Q: The target is the MJ1316 RNA cyclic group end recognition domain-containing protein from Desulfobulbaceae.

Target sequence: MIPIHKLLSRIRWDPEFGGADFKIGYYDRIEDDIVIVPMKRLSLDPIDHFSFAVYDDSDGLQRVPLHRIRRVYRNDELIWERPR

Starting minibinder: SVEEAEKELERIKRKYRDKVESDENVEKLGRELEKYEEKLLRLKALAGDEDKKRYDDMLDVVDAAEDIIHIIKDLPGYKREGRRRLKELLQ

Predicted structure:
């Protein structure tokens, strides 16, 4: 499985691969579970390879470390997963 | 036990916190963390719910370190920032 930073870079910069419907599953320590959000709710700053921002209607913009990403879906197909 | 796993993480942190400028030692840390992660996953699978959260805390550190190590390797322009973050993580 490729490193998450390489996958995110490919999604951002490869139009053939990145022109799809992506969802990110990240671990939420409060929920003690994986929360799945559409990638359009994320902000991926091209100069920040260590975290991303996610918008939540209740809590506003929250910054999450990249290592909390557990799953990535492309057109509802699981394409990347950490072992947990 | 979960306490033994926590002590092992502290041992790993102490071993490597002052060695992050060495590419050889960053690679060794990565290999040691792979073995440690495998152990944590086995222990977590058998643990009660309270202990699972403590294992997840340790795995969070492992995941953070592994992502930083990949960035150090793959992105030369971020090597200095990656090493700084890795050293902080190992405190």
């Amino acid at each position: 499985m490729i490193p998450i930073h390489k996958l995110l870079s490919r999604i951002r910069w490869d139009p053939e691969f990145g022109g799809a419907d992506f969802k990110i599953g990240y671990y939420d320590r409060i929920e003690d579970d994986i929360v799945i959000v559409p990638m359009k709710r994320l902000s991926l700053d091209p100069i920040d390879h260590f975290s991303f921002a996610v918008y939540d209607d209740s809590d506003g913009l929250q910054r999450v470390p990249l290592h909390r990403i557990r799953r990535v879906y492309r057109n509802d197909e699981l394409i990347w997963e950490r072992p947990r | 036990s979960v306490e033994e796993a926590e002590k092992e993480l502290e041992r790993i942190k102490r071993k490597y916190r002052d060695k992050v400028e060495s590419d050889e030692n960053v690679e060794k840390l990565g290999r040691e963390l792979e073995k440690y992660e495998e152990k944590l996953l086995r222990l977590k699978a058998l643990a009660g719910d309270e202990d699972k959260k403590r294992y997840d805390d340790m795995l969070d550190v492992v995941d953070a370190a592994e992502d930083i190590i990949h960035i150090i390797k793959d992105l030369p322009g971020y090597k200095r920032e990656g090493r700084r973050r890795l050293k902080e993580l190992l405190q």

All structures and binding outcomes here are computed predictions, not measurements.

What happens to the binder with Asp57Glu/Asp74His/Leu75Gln?

A: Predicted binding weakens sharply, and the model cannot place the binder reliably. In the starting design, Asp57 on helix 3 pairs with target Arg29. Asp74, on the same helix, hydrogen-bonds to target His5 and forms a salt bridge with Lys6, while loop residue Leu75 rests against target His5 and His49. Losing an acid and a nonpolar side chain together could be costly, but the effects cannot be separated. The start remains the running best.

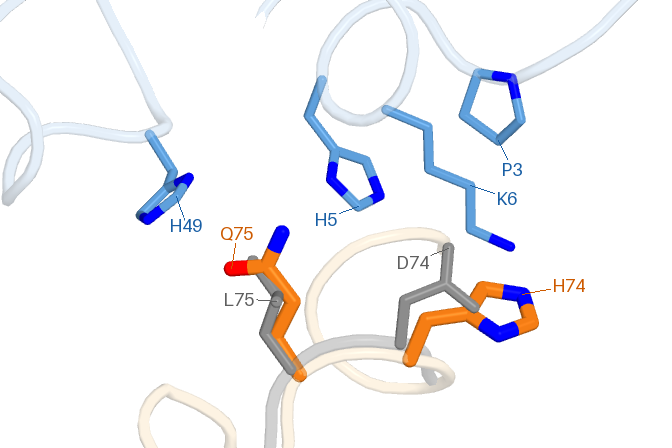
Asp74His/Leu75Gln is laid onto the earlier pose near target His5, Lys6 and His49, with old side chains gray, new ones orange and target residues blue. Here and below, any dashes link polar atoms that lie close in one sampled model; the text goes by what most predictions agree on, which may be fewer bonds.

Q: How does His70Ser/Glu81Tyr fare?

A: It is a poorer predicted binder, with no dependable pose, and is dropped. The binder's His70, on helix 3, touches target Pro3, and Glu81, on helix 4, lies against target Phe50. Serine may be too short, or tyrosine too bulky.

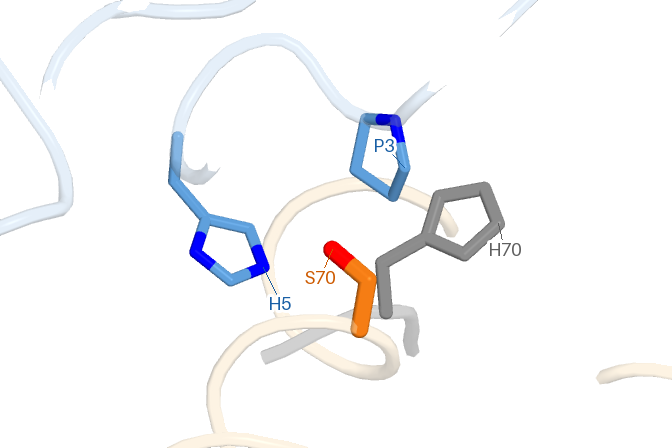
His70Ser is shown with target Pro3 and His5.

Q: And Glu81Trp alone?

A: That is computed to be highly unfavorable and is discarded. An aromatic ring beside target Phe50 might seem attractive, yet the binding arrangement becomes uncertain. Tryptophan may crowd the site or remove a useful charge, and either explanation could also apply to tyrosine here.

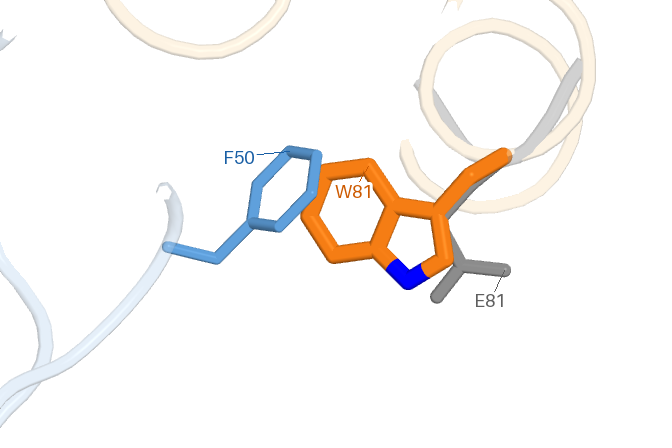
Glu81Trp is laid onto the earlier pose beside target Phe50.

Q: What about Leu59Glu/Asp63Ser/Ile71Thr, all on helix 3?

A: The modelled interaction gets much weaker, with no trustworthy placement. The binder's Leu59 lies along target Arg84, Asp63 forms a salt bridge with that arginine, and Ile71 nestles among target His5, His49 and Phe50. The mutations give up nonpolar surface and an existing charge pair, though none can be blamed individually. The start stays.

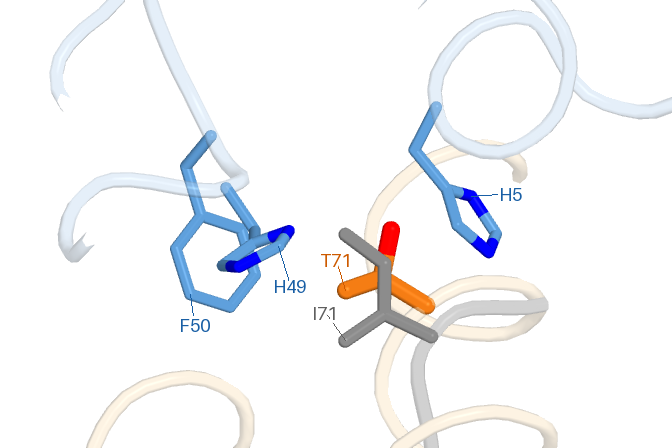
Ile71Thr is shown among target His5, His49 and Phe50.

Q: What does Asp63Glu/Arg85Glu do?

A: Predicted binding is essentially unchanged, so neither is kept. The binder's Glu63 retains the salt bridge to target Arg84 and shifts its contact from His67 to Arg82. Position 85, on helix 4, touches target Phe50 with either charge. Binder Asp56 and Asp60 gain salt bridges to Arg84, but Asp60 loses its bonds to target His67 and Arg68, so the gains and losses may cancel.

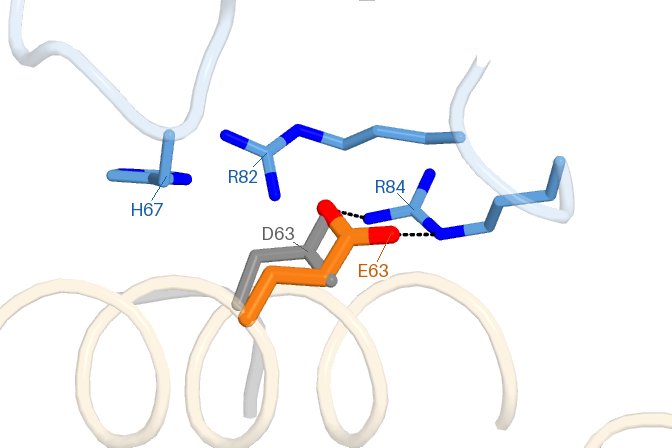
Asp63Glu is shown with target His67, Arg82 and Arg84.

Q: How about Gly30Glu/Asp63Glu/His70Asn?

A: This design is a better predicted binder and becomes the running best. The binder's Asn70 keeps the contact with target Pro3 and adds a hydrogen bond from its own backbone to target His5. Glu63 still touches target His67 and pairs with Arg84, now also lying along it, and binder Asp56 pairs with Arg84 too. Position 30 has no lasting target contact before or after, but replacing flexible glycine may steady helix 2. The credit belongs to the combination.

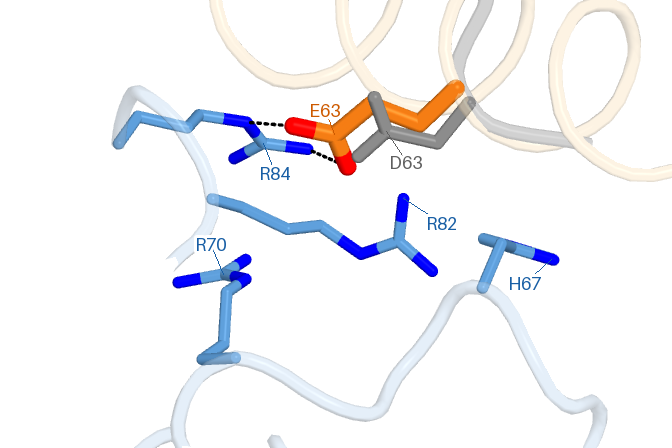
Asp63Glu is shown with target His67, Arg70, Arg82 and Arg84.

Q: What comes of Glu37Lys on helix 2?

A: It is predicted to strengthen binding and is carried forward. The binder's Glu37 only grazes target Pro83, and the lysine has no persistent contact in this design, so the effect looks indirect. Binder Leu41 now meets target Pro83 and Arg84, and Lys44 hydrogen-bonds to the Arg84 backbone, while Glu63 leaves target His67. The charge reversal may let helix 2 settle against this target loop.

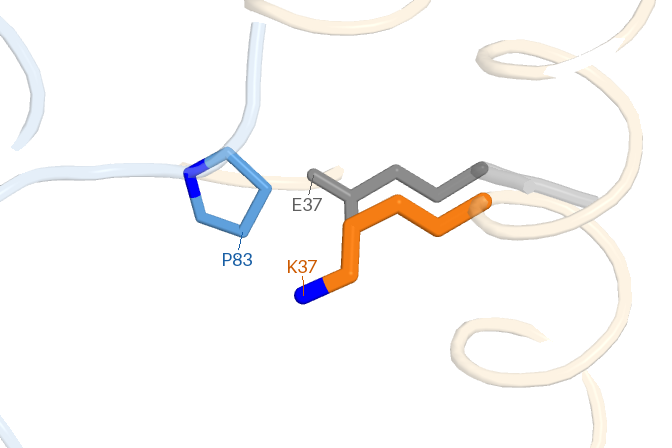
Glu37Lys is shown near target Pro83.

Q: And Ile68Leu on helix 3?

A: The modelled interaction stays about level, and isoleucine is retained. Both side chains touch target Phe50. They match in size and are both nonpolar, so their branching seems to matter little here.

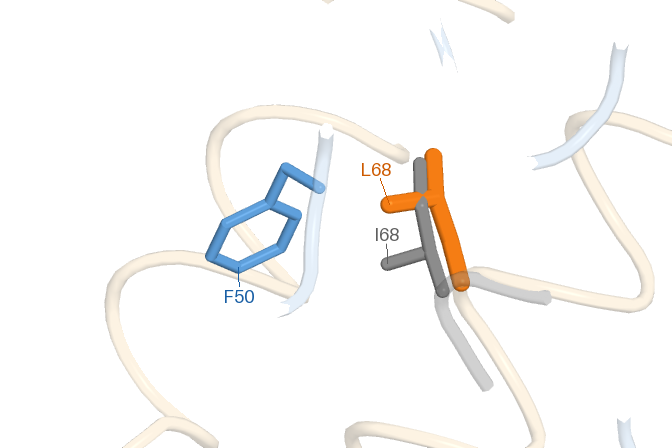
Ile68Leu is shown beside target Phe50.

Q: What is the outcome for Asp60Pro/Asp74Asn?

A: It is a far poorer predicted binder, lacks a credible pose and is set aside. In the running best, Asp60 pairs with target Arg84, and Asp74 with target Lys6. Proline removes the charge and tends to disrupt a helix. Asparagine can hydrogen-bond but cannot form a salt bridge. Either could explain the result.

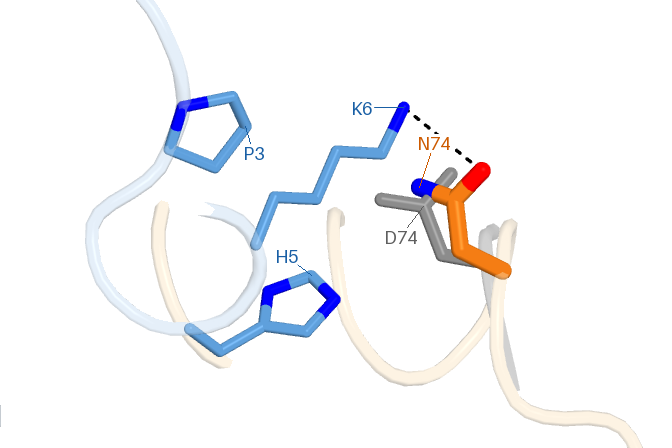
Asp74Asn is shown with target Pro3, His5 and Lys6.

Q: How does Leu41Glu/Glu63Ser/Asp74Tyr turn out?

A: The combination is computed to be strongly unfavorable, with the binder's position unresolved, and is not kept. It puts a charge where binder Leu41 covers target Pro83 and Arg84, and removes the acids facing target Arg84 and Lys6. Each replacement of binder Asp74 so far accompanies a large predicted loss, though always alongside other mutations.

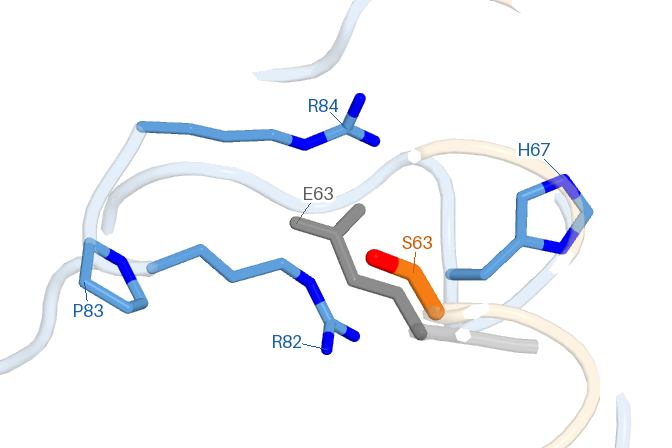
Glu63Ser is shown with target His67, Arg82, Pro83 and Arg84.

Q: What about Asp56Leu on helix 3?

A: Predicted binding weakens, so aspartate stays. The binder's leucine still touches target Arg84, but the salt bridge is gone. Binder Tyr78 gains a hydrogen bond to target His49, and Lys44 no longer has its positive charge close to Arg84, yet these do not compensate. This single mutation suggests that Arg84 prefers an acid here to a nonpolar neighbor.

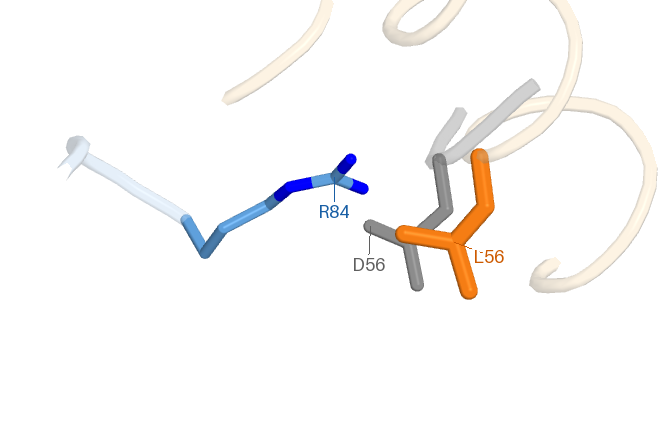
Asp56Leu is shown beside target Arg84.

Q: And Ala64Thr/Asp67Tyr?

A: The modelled interaction gets far weaker, and no convincing pose emerges. Both helix 3 residues normally sit against target His67, and binder Asp67 also hydrogen-bonds to its backbone and pairs with target Arg82. Larger side chains may not fit, and tyrosine cannot supply the negative charge. The running best is unchanged.

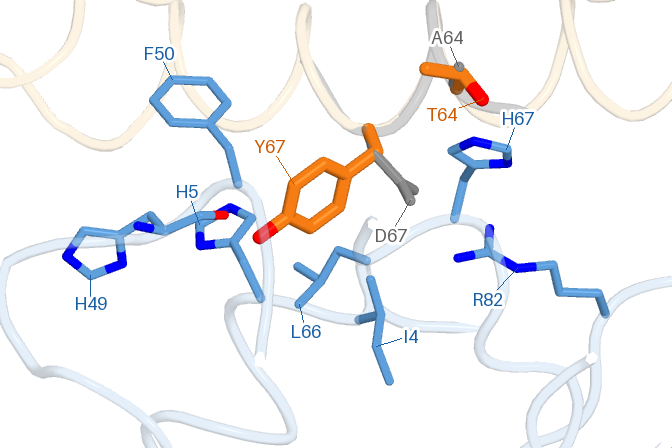
Ala64Thr/Asp67Tyr is laid onto the earlier pose near target His5, Phe50, His67 and Arg82.

Q: What happens with Glu63Asp/Gly82Ala?

A: This pair is computed to be favorable and gives the new running best. The binder's restored Asp63 touches target Arg82 and pairs with Arg84, just as glutamate does. On helix 4, binder Gly82 hardly reaches target Phe50, whereas alanine sits against the ring, and binder Ile68 loses that contact. The added methyl group may fill a small gap and stabilize the helix, although alanine is not tested alone.

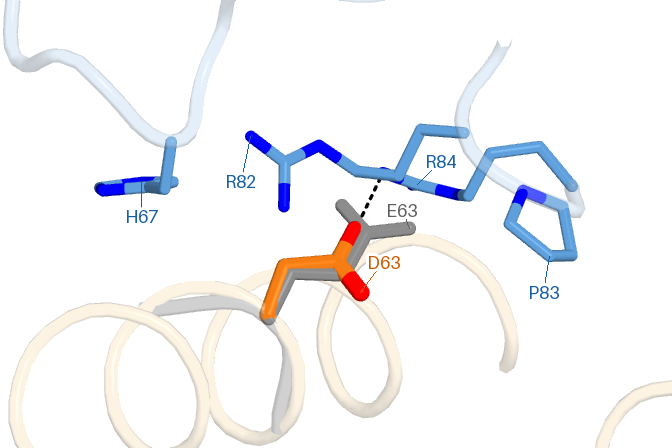
Glu63Asp is shown with target His67, Arg82, Pro83 and Arg84.

Q: How does Asp56Leu/Tyr78Trp/Arg85His do?

A: It is predicted to weaken binding greatly and is dropped. The binder's Leu56 gives up the salt bridge and only brushes target Arg84, and Lys44 loses its bond to that residue's backbone. In the binder's loop, Trp78 keeps tyrosine's contacts with target Ile47 and His49 and adds Phe50, which His85 touches as arginine does. Asp56Leu is unfavorable alone and probably contributes, but the roles of the other two are unclear.

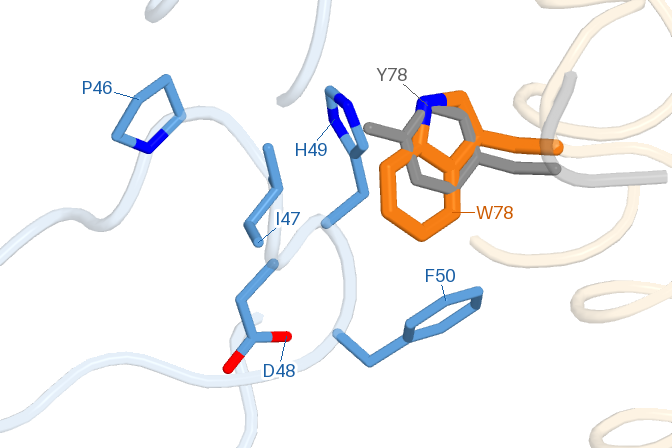
Tyr78Trp is shown with target Ile47, His49 and Phe50.

Q: What about Ser1Gly?

A: Predicted binding hardly moves, and serine stays. Neither residue, at the binder's N-terminus, makes lasting contact with the target.

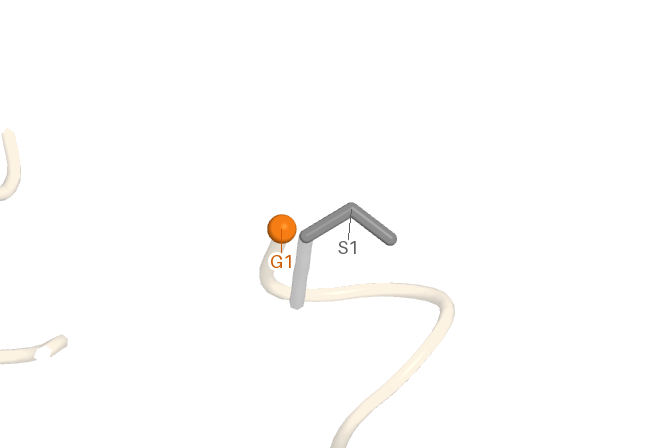
Ser1Gly is shown with no target residue close enough to draw.

Q: And Leu41Arg/Lys53Met/Tyr78Arg?

A: The modelled interaction gets weaker, and the mutations are not kept. The binder's Arg41 loses target Pro83 and sits by Arg84, where like charges may repel. Arg78 still touches target His49 but trades close packing with Ile47 for a hydrogen bond to its backbone. Position 53, on helix 3, stays clear of the target. Binder Lys44 and Asp60 lose their bonds to Arg84, and regained links from Asp57 and Asp60 to target Arg29, His67 and Arg68 apparently do not compensate.

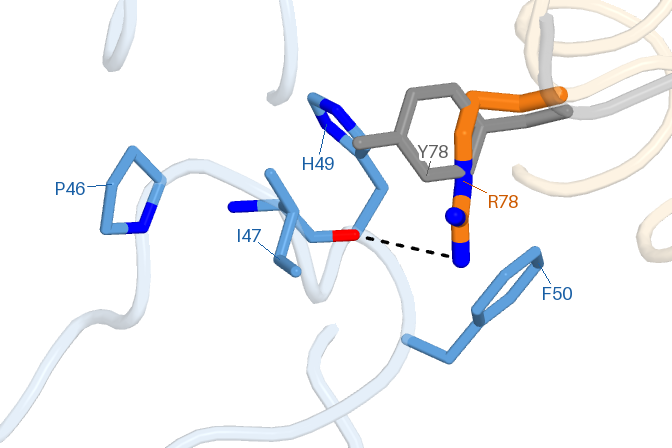
Tyr78Arg is shown with target Pro46, Ile47, His49 and Phe50.

Q: Which design is best overall?

A: The one carrying Gly30Glu/Glu37Lys/His70Asn/Gly82Ala, with position 63 back at aspartate. It is a far better predicted binder than the start, and its interface is modelled with confidence.

Final sequence: SVEEAEKELERIKRKYRDKVESDENVEKLERELEKYKEKLLRLKALAGDEDKKRYDDMLDVVDAAEDIINIIKDLPGYKREARRRLKELLQ

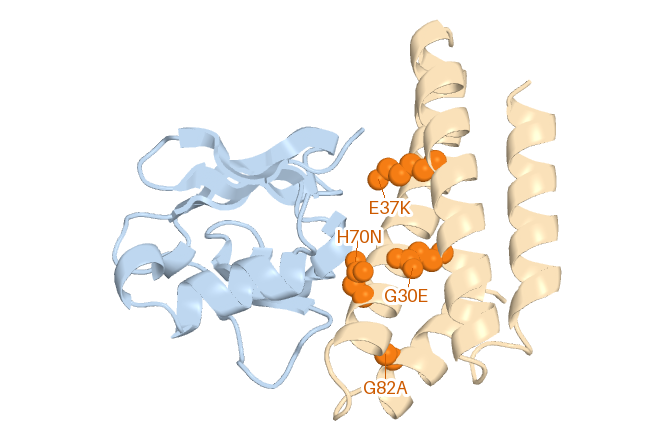
The final complex shows the target in pale blue, the binder in pale orange and side chains that differ from the start as orange spheres.

Q: What does this target want from a binder?

A: The predictions favor acids along helix 3. Binder Asp56, Asp60 and Asp63 face target Arg84, Asp67 engages target His67 and Arg82, and Asp74 meets target His5 and Lys6. Only Asp56 is tested alone, and position 63 also accepts glutamate.

They also favor closely fitting nonpolar side chains: binder Leu41 and Leu59 by target Arg84, Ala64 against His67, Ile71 and Leu75 by His5 and His49, and Ala82 against Phe50, with Tyr78 covering target Ile47 and His49. Binder Asn70 and Lys37 lie by target Pro3 and Pro83 respectively, and Lys44 holds the Arg84 backbone.

The predictions argue against large aromatics at binder position 81 and against neutralizing the interface acids. Less certainly, since the mutations come in groups, they disfavor proline in helix 3, added bulk at positions 64 and 67, and polar or charged replacements for the interface leucines and Ile71.